# Redesigning a minibinder against a hemerythrin family protein

The target is a hemerythrin family protein from Pseudomonadota.

Target sequence: MLRCTIFRIMERGFANSKNDMIDLSEWKPEYSVGNTTLDNQHQKLLQLCKHVSQYQCDGTKASIETFHSILSELAFYAERHFELEEDVLRRVWYPRLQEQIQEHDAYREWLTEFLCVAMHGNIDKSTLQNYLEQWWVGHILDSDMQYSCYLKK

Starting binder: MERVLELLGEDNPRGKKARRKFFKLVVKNSATAMEELAKSGDDSDDDESKISEVFSKARETALEELEKIVEKELKKEKKQ

The two are predicted to dock like this:
Amino acid sequence: MLRCTIFRIMERGFANSKNDMIDLSEWKPEYSVGNTTLDNQHQKLLQLCKHVSQYQCDGTKASIETFHSILSELAFYAERHFELEEDVLRRVWYPRLQEQIQEHDAYREWLTEFLCVAMHGNIDKSTLQNYLEQWWVGHILDSDMQYSCYLKK
Amino acid sequence: MERVLELLGEDNPRGKKARRKFFKLVVKNSATAMEELAKSGDDSDDDESKISEVFSKARETALEELEKIVEKELKKEKKQ
Repeated sequence: MLRCTIFRIMERGFANSKNDMIDLSEWKPEYSVGNTTLDNQHQKLLQLCKHVSQYQCDGTKASIETFHSILSELAFYAERHFELEEDVLRRVWYPRLQEQIQEHDAYREWLTEFLCVAMHGNIDKSTLQNYLEQWWVGHILDSDMQYSCYLKK
Repeated sequence: MERVLELLGEDNPRGKKARRKFFKLVVKNSATAMEELAKSGDDSDDDESKISEVFSKARETALEELEKIVEKELKKEKKQ
């Protein structure tokens, strides 16, 4: 009855969407998808989301460069995670793999656009923070939880 | 370099293609730089300044590589 657990998580997430954004930055055992490597990558990406929330621009060149470095770091770690996740799901013949890839592509496109806009001077932390929190919450608690029963422990 | 930055901001298929290429180059160069950092002793995972420098260099290199690609395409178009 793993799907019943997924329904309960989705129902709570829908009712608590605003409050759960901060809570997802703290890892909880119910976020596990049943694969230690993927879970560790999820934790790293949530830590990067927390780093974005703690970033403060003081107007110096160094602080602006730190923001761009965070964006590049997000791109790097997300892409490594997507590549492994897609490969793992392909090997276990996950029937909804193409839906996972589509979600990953939406993230790639959004971050690509944001990264390029930021290079033109738009340091919009609030937009980045809100997108990352909403995207990773929805991805881990909905899409990734659906594949957990296909993974071998 | 300003020409590449302008291309990356264009709201058209050329700009979109360039942005996708830039993203891939950033990821590729970041992976290379992180591998080099890991070879140097693994004492830098918590060093915020070293990690920031790795990703800054990867982004700058990606812009330079994209500029070379764009210049090659312009020369190709002129030869016709």

Every structure and outcome here is a computed prediction, and none has been measured.

## Round 1: S30G

Is predicted binding gained or reduced with S30G? Reduced. Serine on the binder's helix 2 rests against target F76, which glycine hardly reaches. Binder R59 also loses its salt bridge to target E65. Either loss could contribute, and the starting design remains the template.

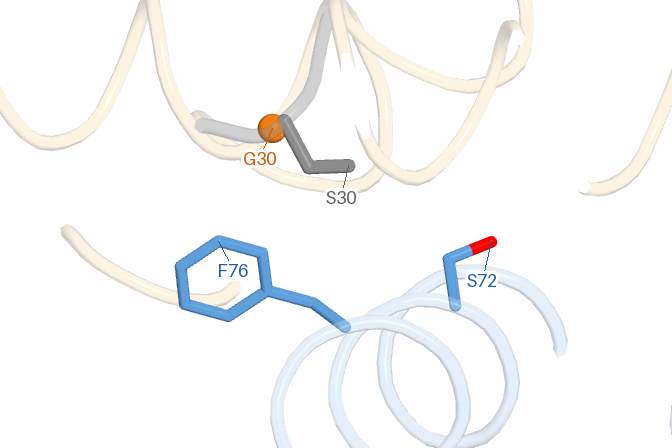
S30G near target S72 and F76, with the old side chain gray, the new one orange and target residues blue. In every panel, a dashed line is a polar contact in that particular model; only those that persist from model to model count as bonds in the text.

## Round 2: G9L, F23H, I51L and R59G

Would you expect these four swaps to destabilise the complex? Yes, the modelled complex is less stable. L9 on helix 1 gains packing around target C116 and V117, but histidine at 23 on helix 2 loses phenylalanine's contacts with target A75 and L111. On helix 3, G59 gives up the salt bridge to target E65, and L51 makes no lasting contact. The losses seem to outweigh the gain, so the template stays.

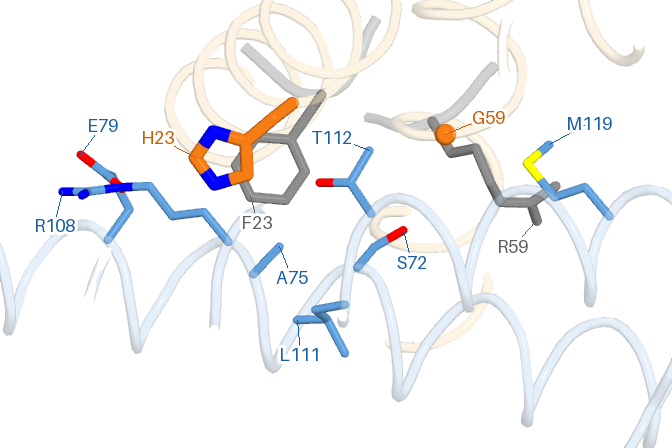
F23H and R59G with target S72, A75, E79, L111 and M119.

## Round 3: S30G and S52V

Suppose someone claims that S30G with S52V beats the template. Do you agree? The prediction disagrees: it binds far worse, and the pair is dropped. G30 again withdraws from target F76. On helix 3, valine touches target T66 and S69 but loses serine's hydrogen bonds to S69. Since S30G alone costs less, removing that hydroxyl probably adds to the damage.

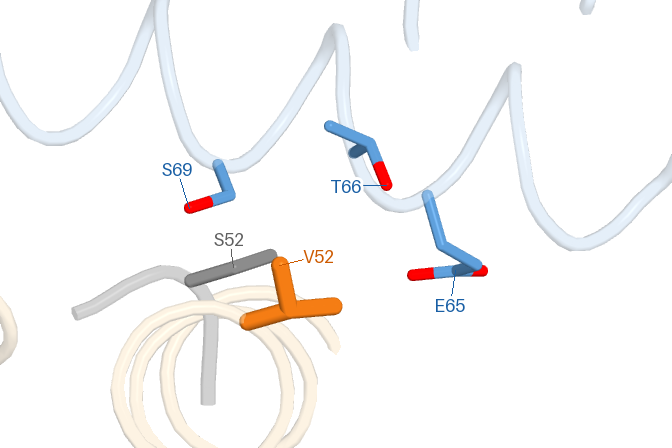
S52V beside target E65, T66 and S69.

## Round 4: G9Q, F23W, S44T and R59L

How would these swaps change engagement with the target? They strengthen it in the model, and this design becomes the template. The binder shifts, and tryptophan at 23 lies against target A75, E79, Y107, R108 and L111, with a hydrogen bond to E79. L59 trades the salt bridge with target E65 for hydrophobic contact with L115 and M119. Q9 only grazes the target, and loop residue T44 has no stable contact. Better burial at 23 and 59 is a plausible cause, though neither swap is tested alone.

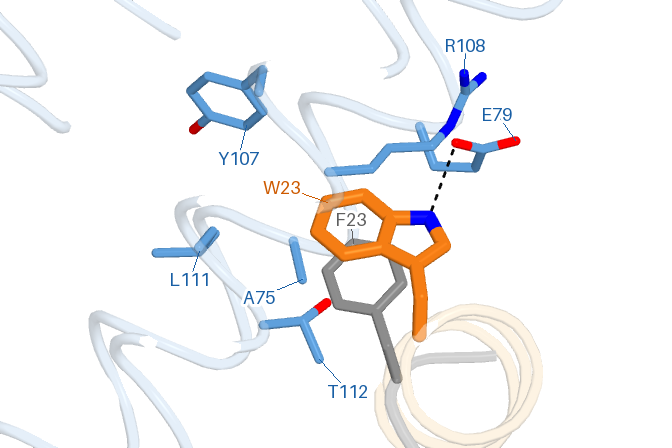
F23W among target A75, E79, Y107, R108, L111 and T112.

## Round 5: D11K

Could you check whether D11K makes a better binder than the template? The two are predicted to be on par, so D11 stays. This loop aspartate has no lasting target contact, while lysine forms a salt bridge with target E113. An ion pair on a flexible loop may offer little over contact with water.

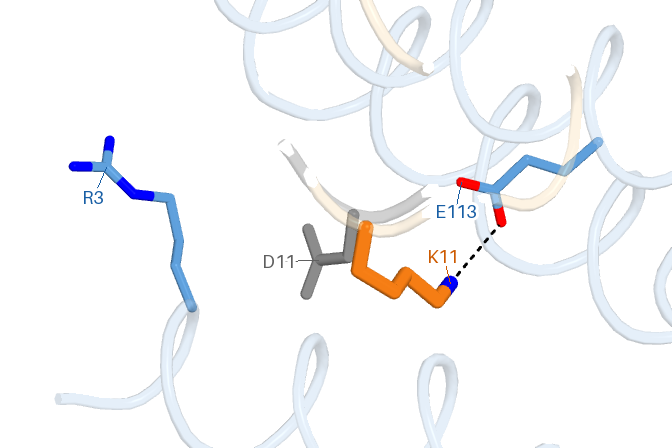
D11K near target R3 and E113.

## Round 6: W23E

Does W23E leave affinity intact? No, predicted affinity drops sharply, and W23 stays. The binder shifts, losing the ring's contacts with target A75, Y107 and L111 and its hydrogen bond to E79. Glutamate sits near target E109, a like charge. This single swap suggests that the site needs a large, mostly nonpolar group and tolerates an acid poorly.

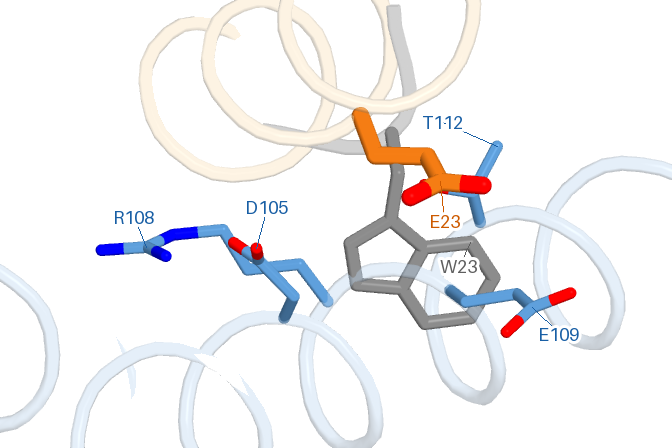
W23E near target R108, E109 and T112, with the old binder laid onto the new pose.

## Round 7: D11Y

Is binding gained or reduced with D11Y? Neither; the prediction is essentially unchanged, as is the template. Like aspartate, tyrosine on this loop finds no steady partner. Binder R19 loses its salt bridge to target E113 at no evident cost.

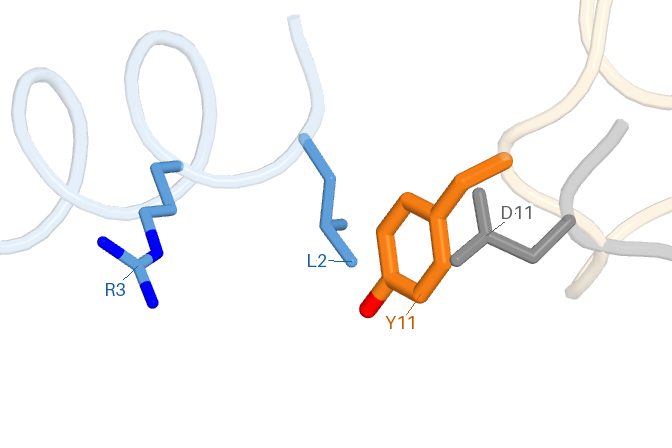
D11Y with target L2 and R3.

## Round 8: E53Y

Would you expect E53Y to destabilise the complex? No, computed stability stays about the same, and the swap is not kept. Both side chains at this helix 3 position only brush target E65, so the ring apparently has little surface to cover.

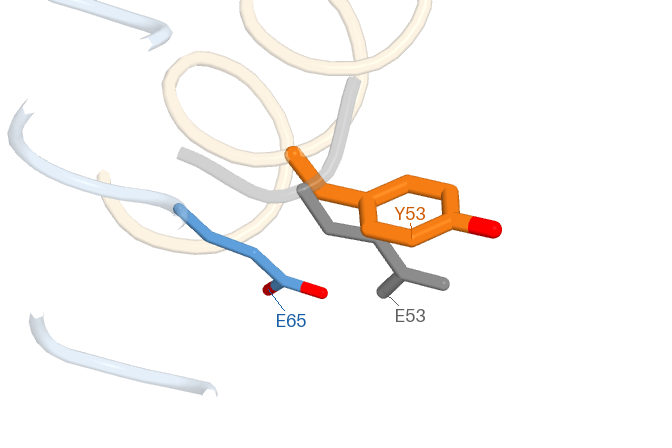
E53Y beside target E65.

## Round 9: M34E

Would you agree that the M34E variant binds better than the template? The prediction says it does, and it becomes the new template. Glutamate on helix 2 keeps methionine's contact with target F76 and adds a salt bridge to target R80. It probably suits this spot because its carbon stem can lie against the ring while its tip meets a positive charge.

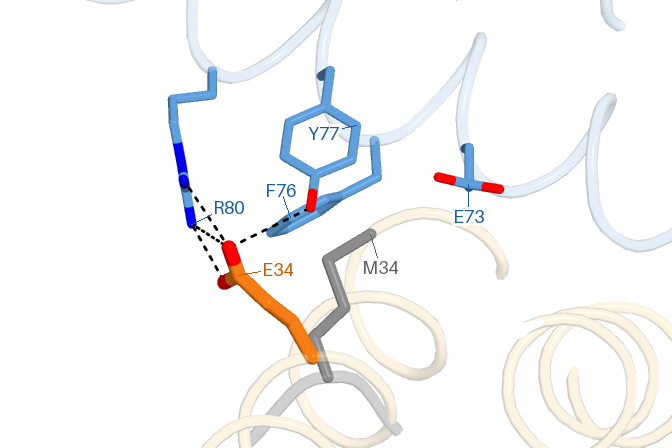
M34E with target E73, F76, Y77 and R80.

## Round 10: E6R and S30G

How would E6R with S30G change engagement? Modelled engagement is stronger, and both swaps enter the template. Position 6 on helix 1 has no steady target contact before or after, and G30 again barely reaches target F76. Elsewhere, binder E2 and Q9 gain hydrogen bonds to target H120 and E113, respectively, while binder R19 loses E113.

The swapped residues' own contacts do not explain the gain. S30G was unfavorable in round 1, so E6R, the changed template or both may account for the difference.

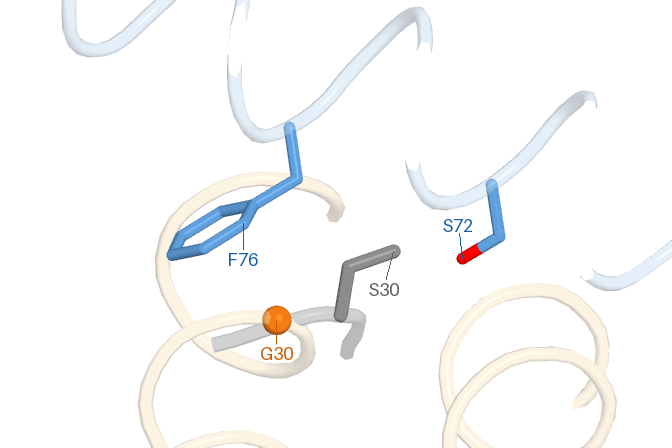
S30G near target S72 and F76.

## Round 11: E60N

Is the E60N version a better binder than the template? No, they are computed to be level, and E60 stays. This helix 3 glutamate has no stable contact in the template, and asparagine merely skims target M119, probably too lightly to matter.

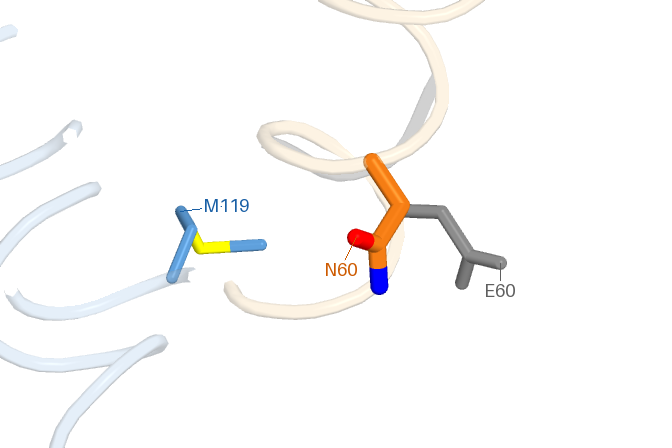
E60N near target M119.

## Round 12: E53K

Does E53K leave affinity intact? Yes, predicted affinity holds, and the template is unchanged. Lysine could in principle pair with target E65, but it barely reaches it. Acid, aromatic and base all fare alike here, suggesting that position 53 lies outside the working interface.

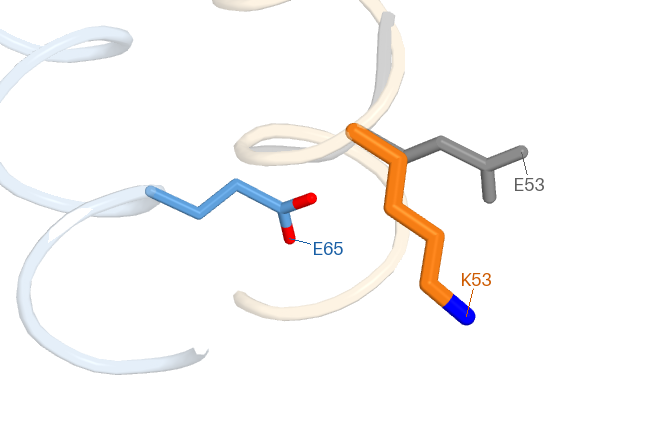
E53K beside target E65.

## Round 13: Q9I, G30L, F55G and A58T

Is binding gained or reduced with these four swaps? It is greatly reduced in the model, and none is kept. F55 on helix 3 spans target S69, S72, E73, F76 and Y77, and glycine leaves that surface largely bare. L30 reaches part of the same patch, evidently without rescuing the design. I9 loses the hydrogen bond to target E113, while position 58 still only grazes target S72. The missing ring is the likeliest culprit, though it is not isolated.

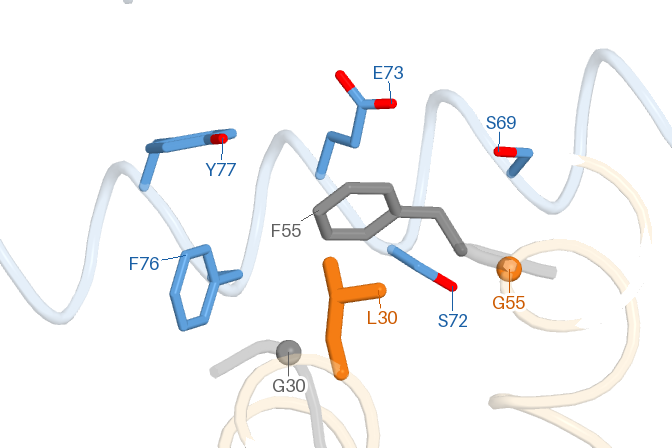
F55G and G30L against target S69, S72, E73, F76 and Y77.

## Round 14: W23F, G30S, S56A and L59Q

Would you expect this set to destabilise the complex? Yes, the prediction is far less stable, so the template stands. Phenylalanine at 23 lacks tryptophan's contact with target L111 and its hydrogen bond, which in this template goes to target T112. S30 regains target F76, while A56 on helix 3 loses target S69. Q59 adds hydrogen bonds to target H68 and S72, but puts a polar group beside L115. Those bonds may not repay the smaller ring and the cost of shedding water.

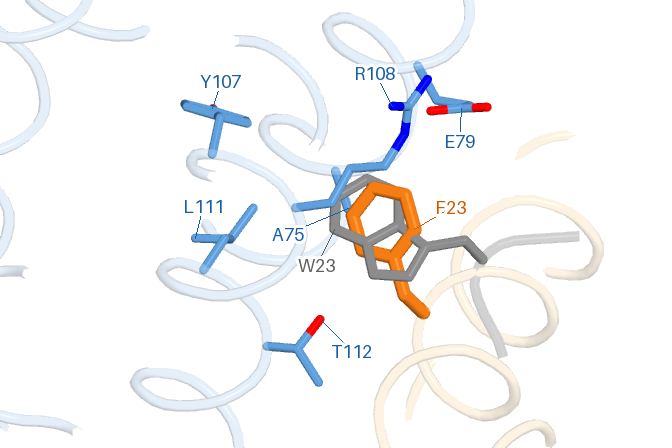
W23F among target A75, E79, R108, L111 and T112.

## Round 15: R19L and S52T

A colleague says R19L with S52T improves on the template. Would you agree? The model has it binding worse, and both swaps are left behind. Leucine on helix 2 still touches target E109 and T112 but cannot form arginine's salt bridge to E109. T52 rests on target E65 and S69, without serine's hydrogen bond to T66. Each swap trades a polar interaction for simple packing, which may suit these polar patches poorly.

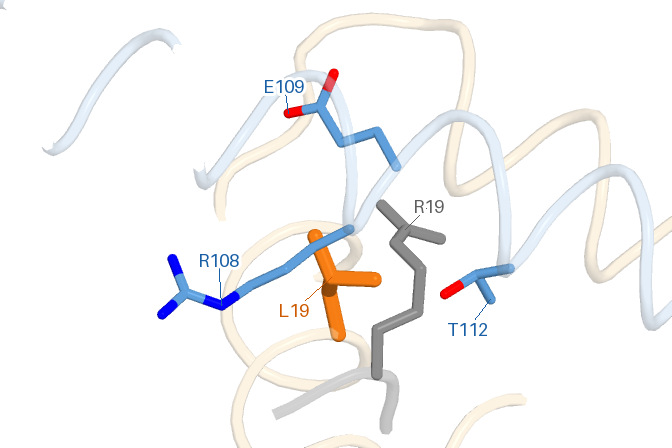
R19L with target R108, E109 and T112.

## Round 16: Q9L, F22H, F55L and L59M

How would these swaps change engagement? They are predicted to weaken it, so the template is retained. L9 loses the hydrogen bond to target E113, and histidine at 22 on helix 2 moves from target L115 to T112. L55 keeps target S69 and E73 but loses S72, F76 and Y77. M59 adds target M119. Reduced aromatic packing is a reasonable explanation, though the blame cannot be divided.

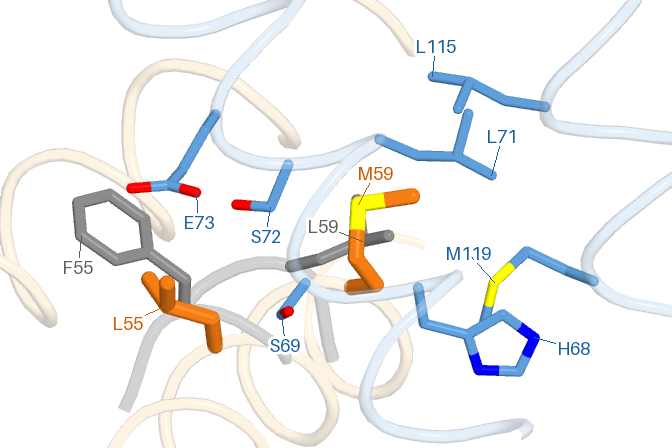
F55L and L59M with target S69, S72, E73, L115 and M119.

## Round 17: V26H and S56V

Could you tell whether V26H with S56V gives a better binder? It gives a much poorer one in the prediction, and the pair is discarded. Valine at 26 on helix 2 sits against target A75 and F76, which histidine gives up for a hydrogen bond to S72. V56 keeps target S69 but exchanges H68 for E65. Both swaps add bulk, which may disturb a close fit.

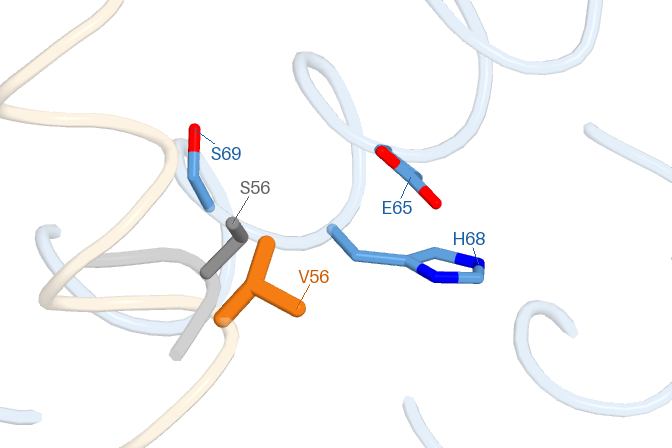
S56V near target E65, H68 and S69.

## Round 18: I51Y

Does I51Y leave affinity intact? Yes, computed affinity is about the same, and I51 stays. Tyrosine on helix 3 touches and hydrogen-bonds to target E73, replacing a backbone hydrogen bond to target S69. Binder S52 also loses its bond to target T66, so gains and losses may cancel.

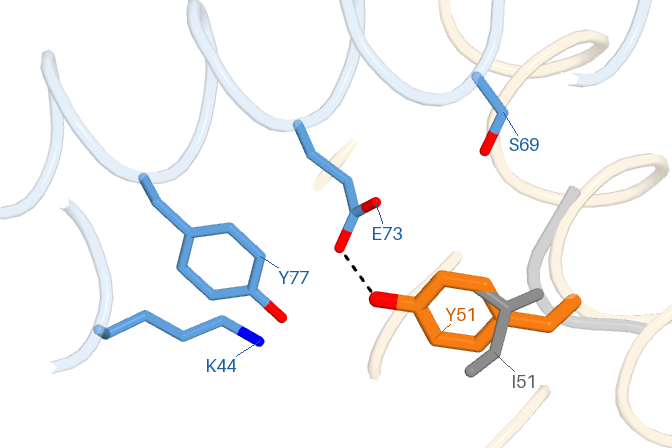
I51Y with target S69, E73 and Y77.

## Round 19: L5Q

Is binding gained or reduced with L5Q? Neither, according to the model, and the template keeps L5. Glutamine on helix 1 retains contact with target C116 and H120 but loses M119. The hydrogen bonds from binder E2 and Q9 disappear, while W23 gains one to target E79. This end of the interface seems forgiving.

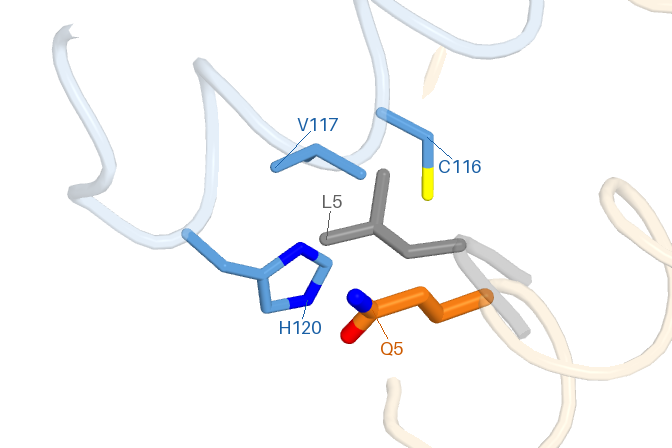
L5Q near target C116, V117 and H120, with the old binder laid onto the new pose.

## What this target wants from a binder

The best design is the template from round 10, carrying E6R, G9Q, F23W, S30G, M34E, S44T and R59L. It is predicted to bind far better than the starting design, with a confidently modelled interface.

Its sequence is: MERVLRLLQEDNPRGKKARRKFWKLVVKNGATAEEELAKSGDDTDDDESKISEVFSKALETALEELEKIVEKELKKEKKQ

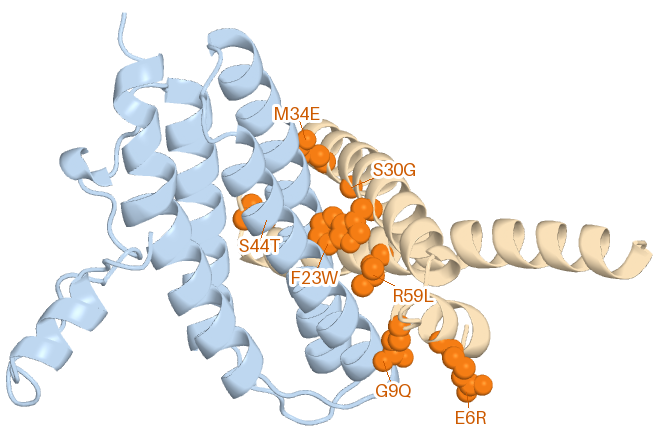
The whole final complex, with the target pale blue, the binder pale orange and side chains that differ from the start as orange spheres.

The predictions favor an interface carried by the binder's helices 2 and 3, with tryptophan at 23 against target A75, R108 and L111, and phenylalanine at 55 across the patch from target S69 to Y77. Around these rings, they favor hydrophobic residues: V26 against target A75 and F76, and F22 and L59 against target L115. Except at 23, that evidence comes from grouped swaps.

Among polar residues, the clearest predicted gain is glutamate at 34, paired with target R80. Grouped swaps also support keeping R19 opposite target E109 and small serines at 52 and 56. Positions 5, 11, 51, 53 and 60 tolerate the alternatives tried, while glycine at 30 appears to depend on its context.

The predictions argue against an acid at 23, shrinking either main ring, or adding bulk at 26 and 56 together. They also caution that an extra salt bridge or hydrogen bond need not help, especially on a loop or at the expense of hydrophobic packing.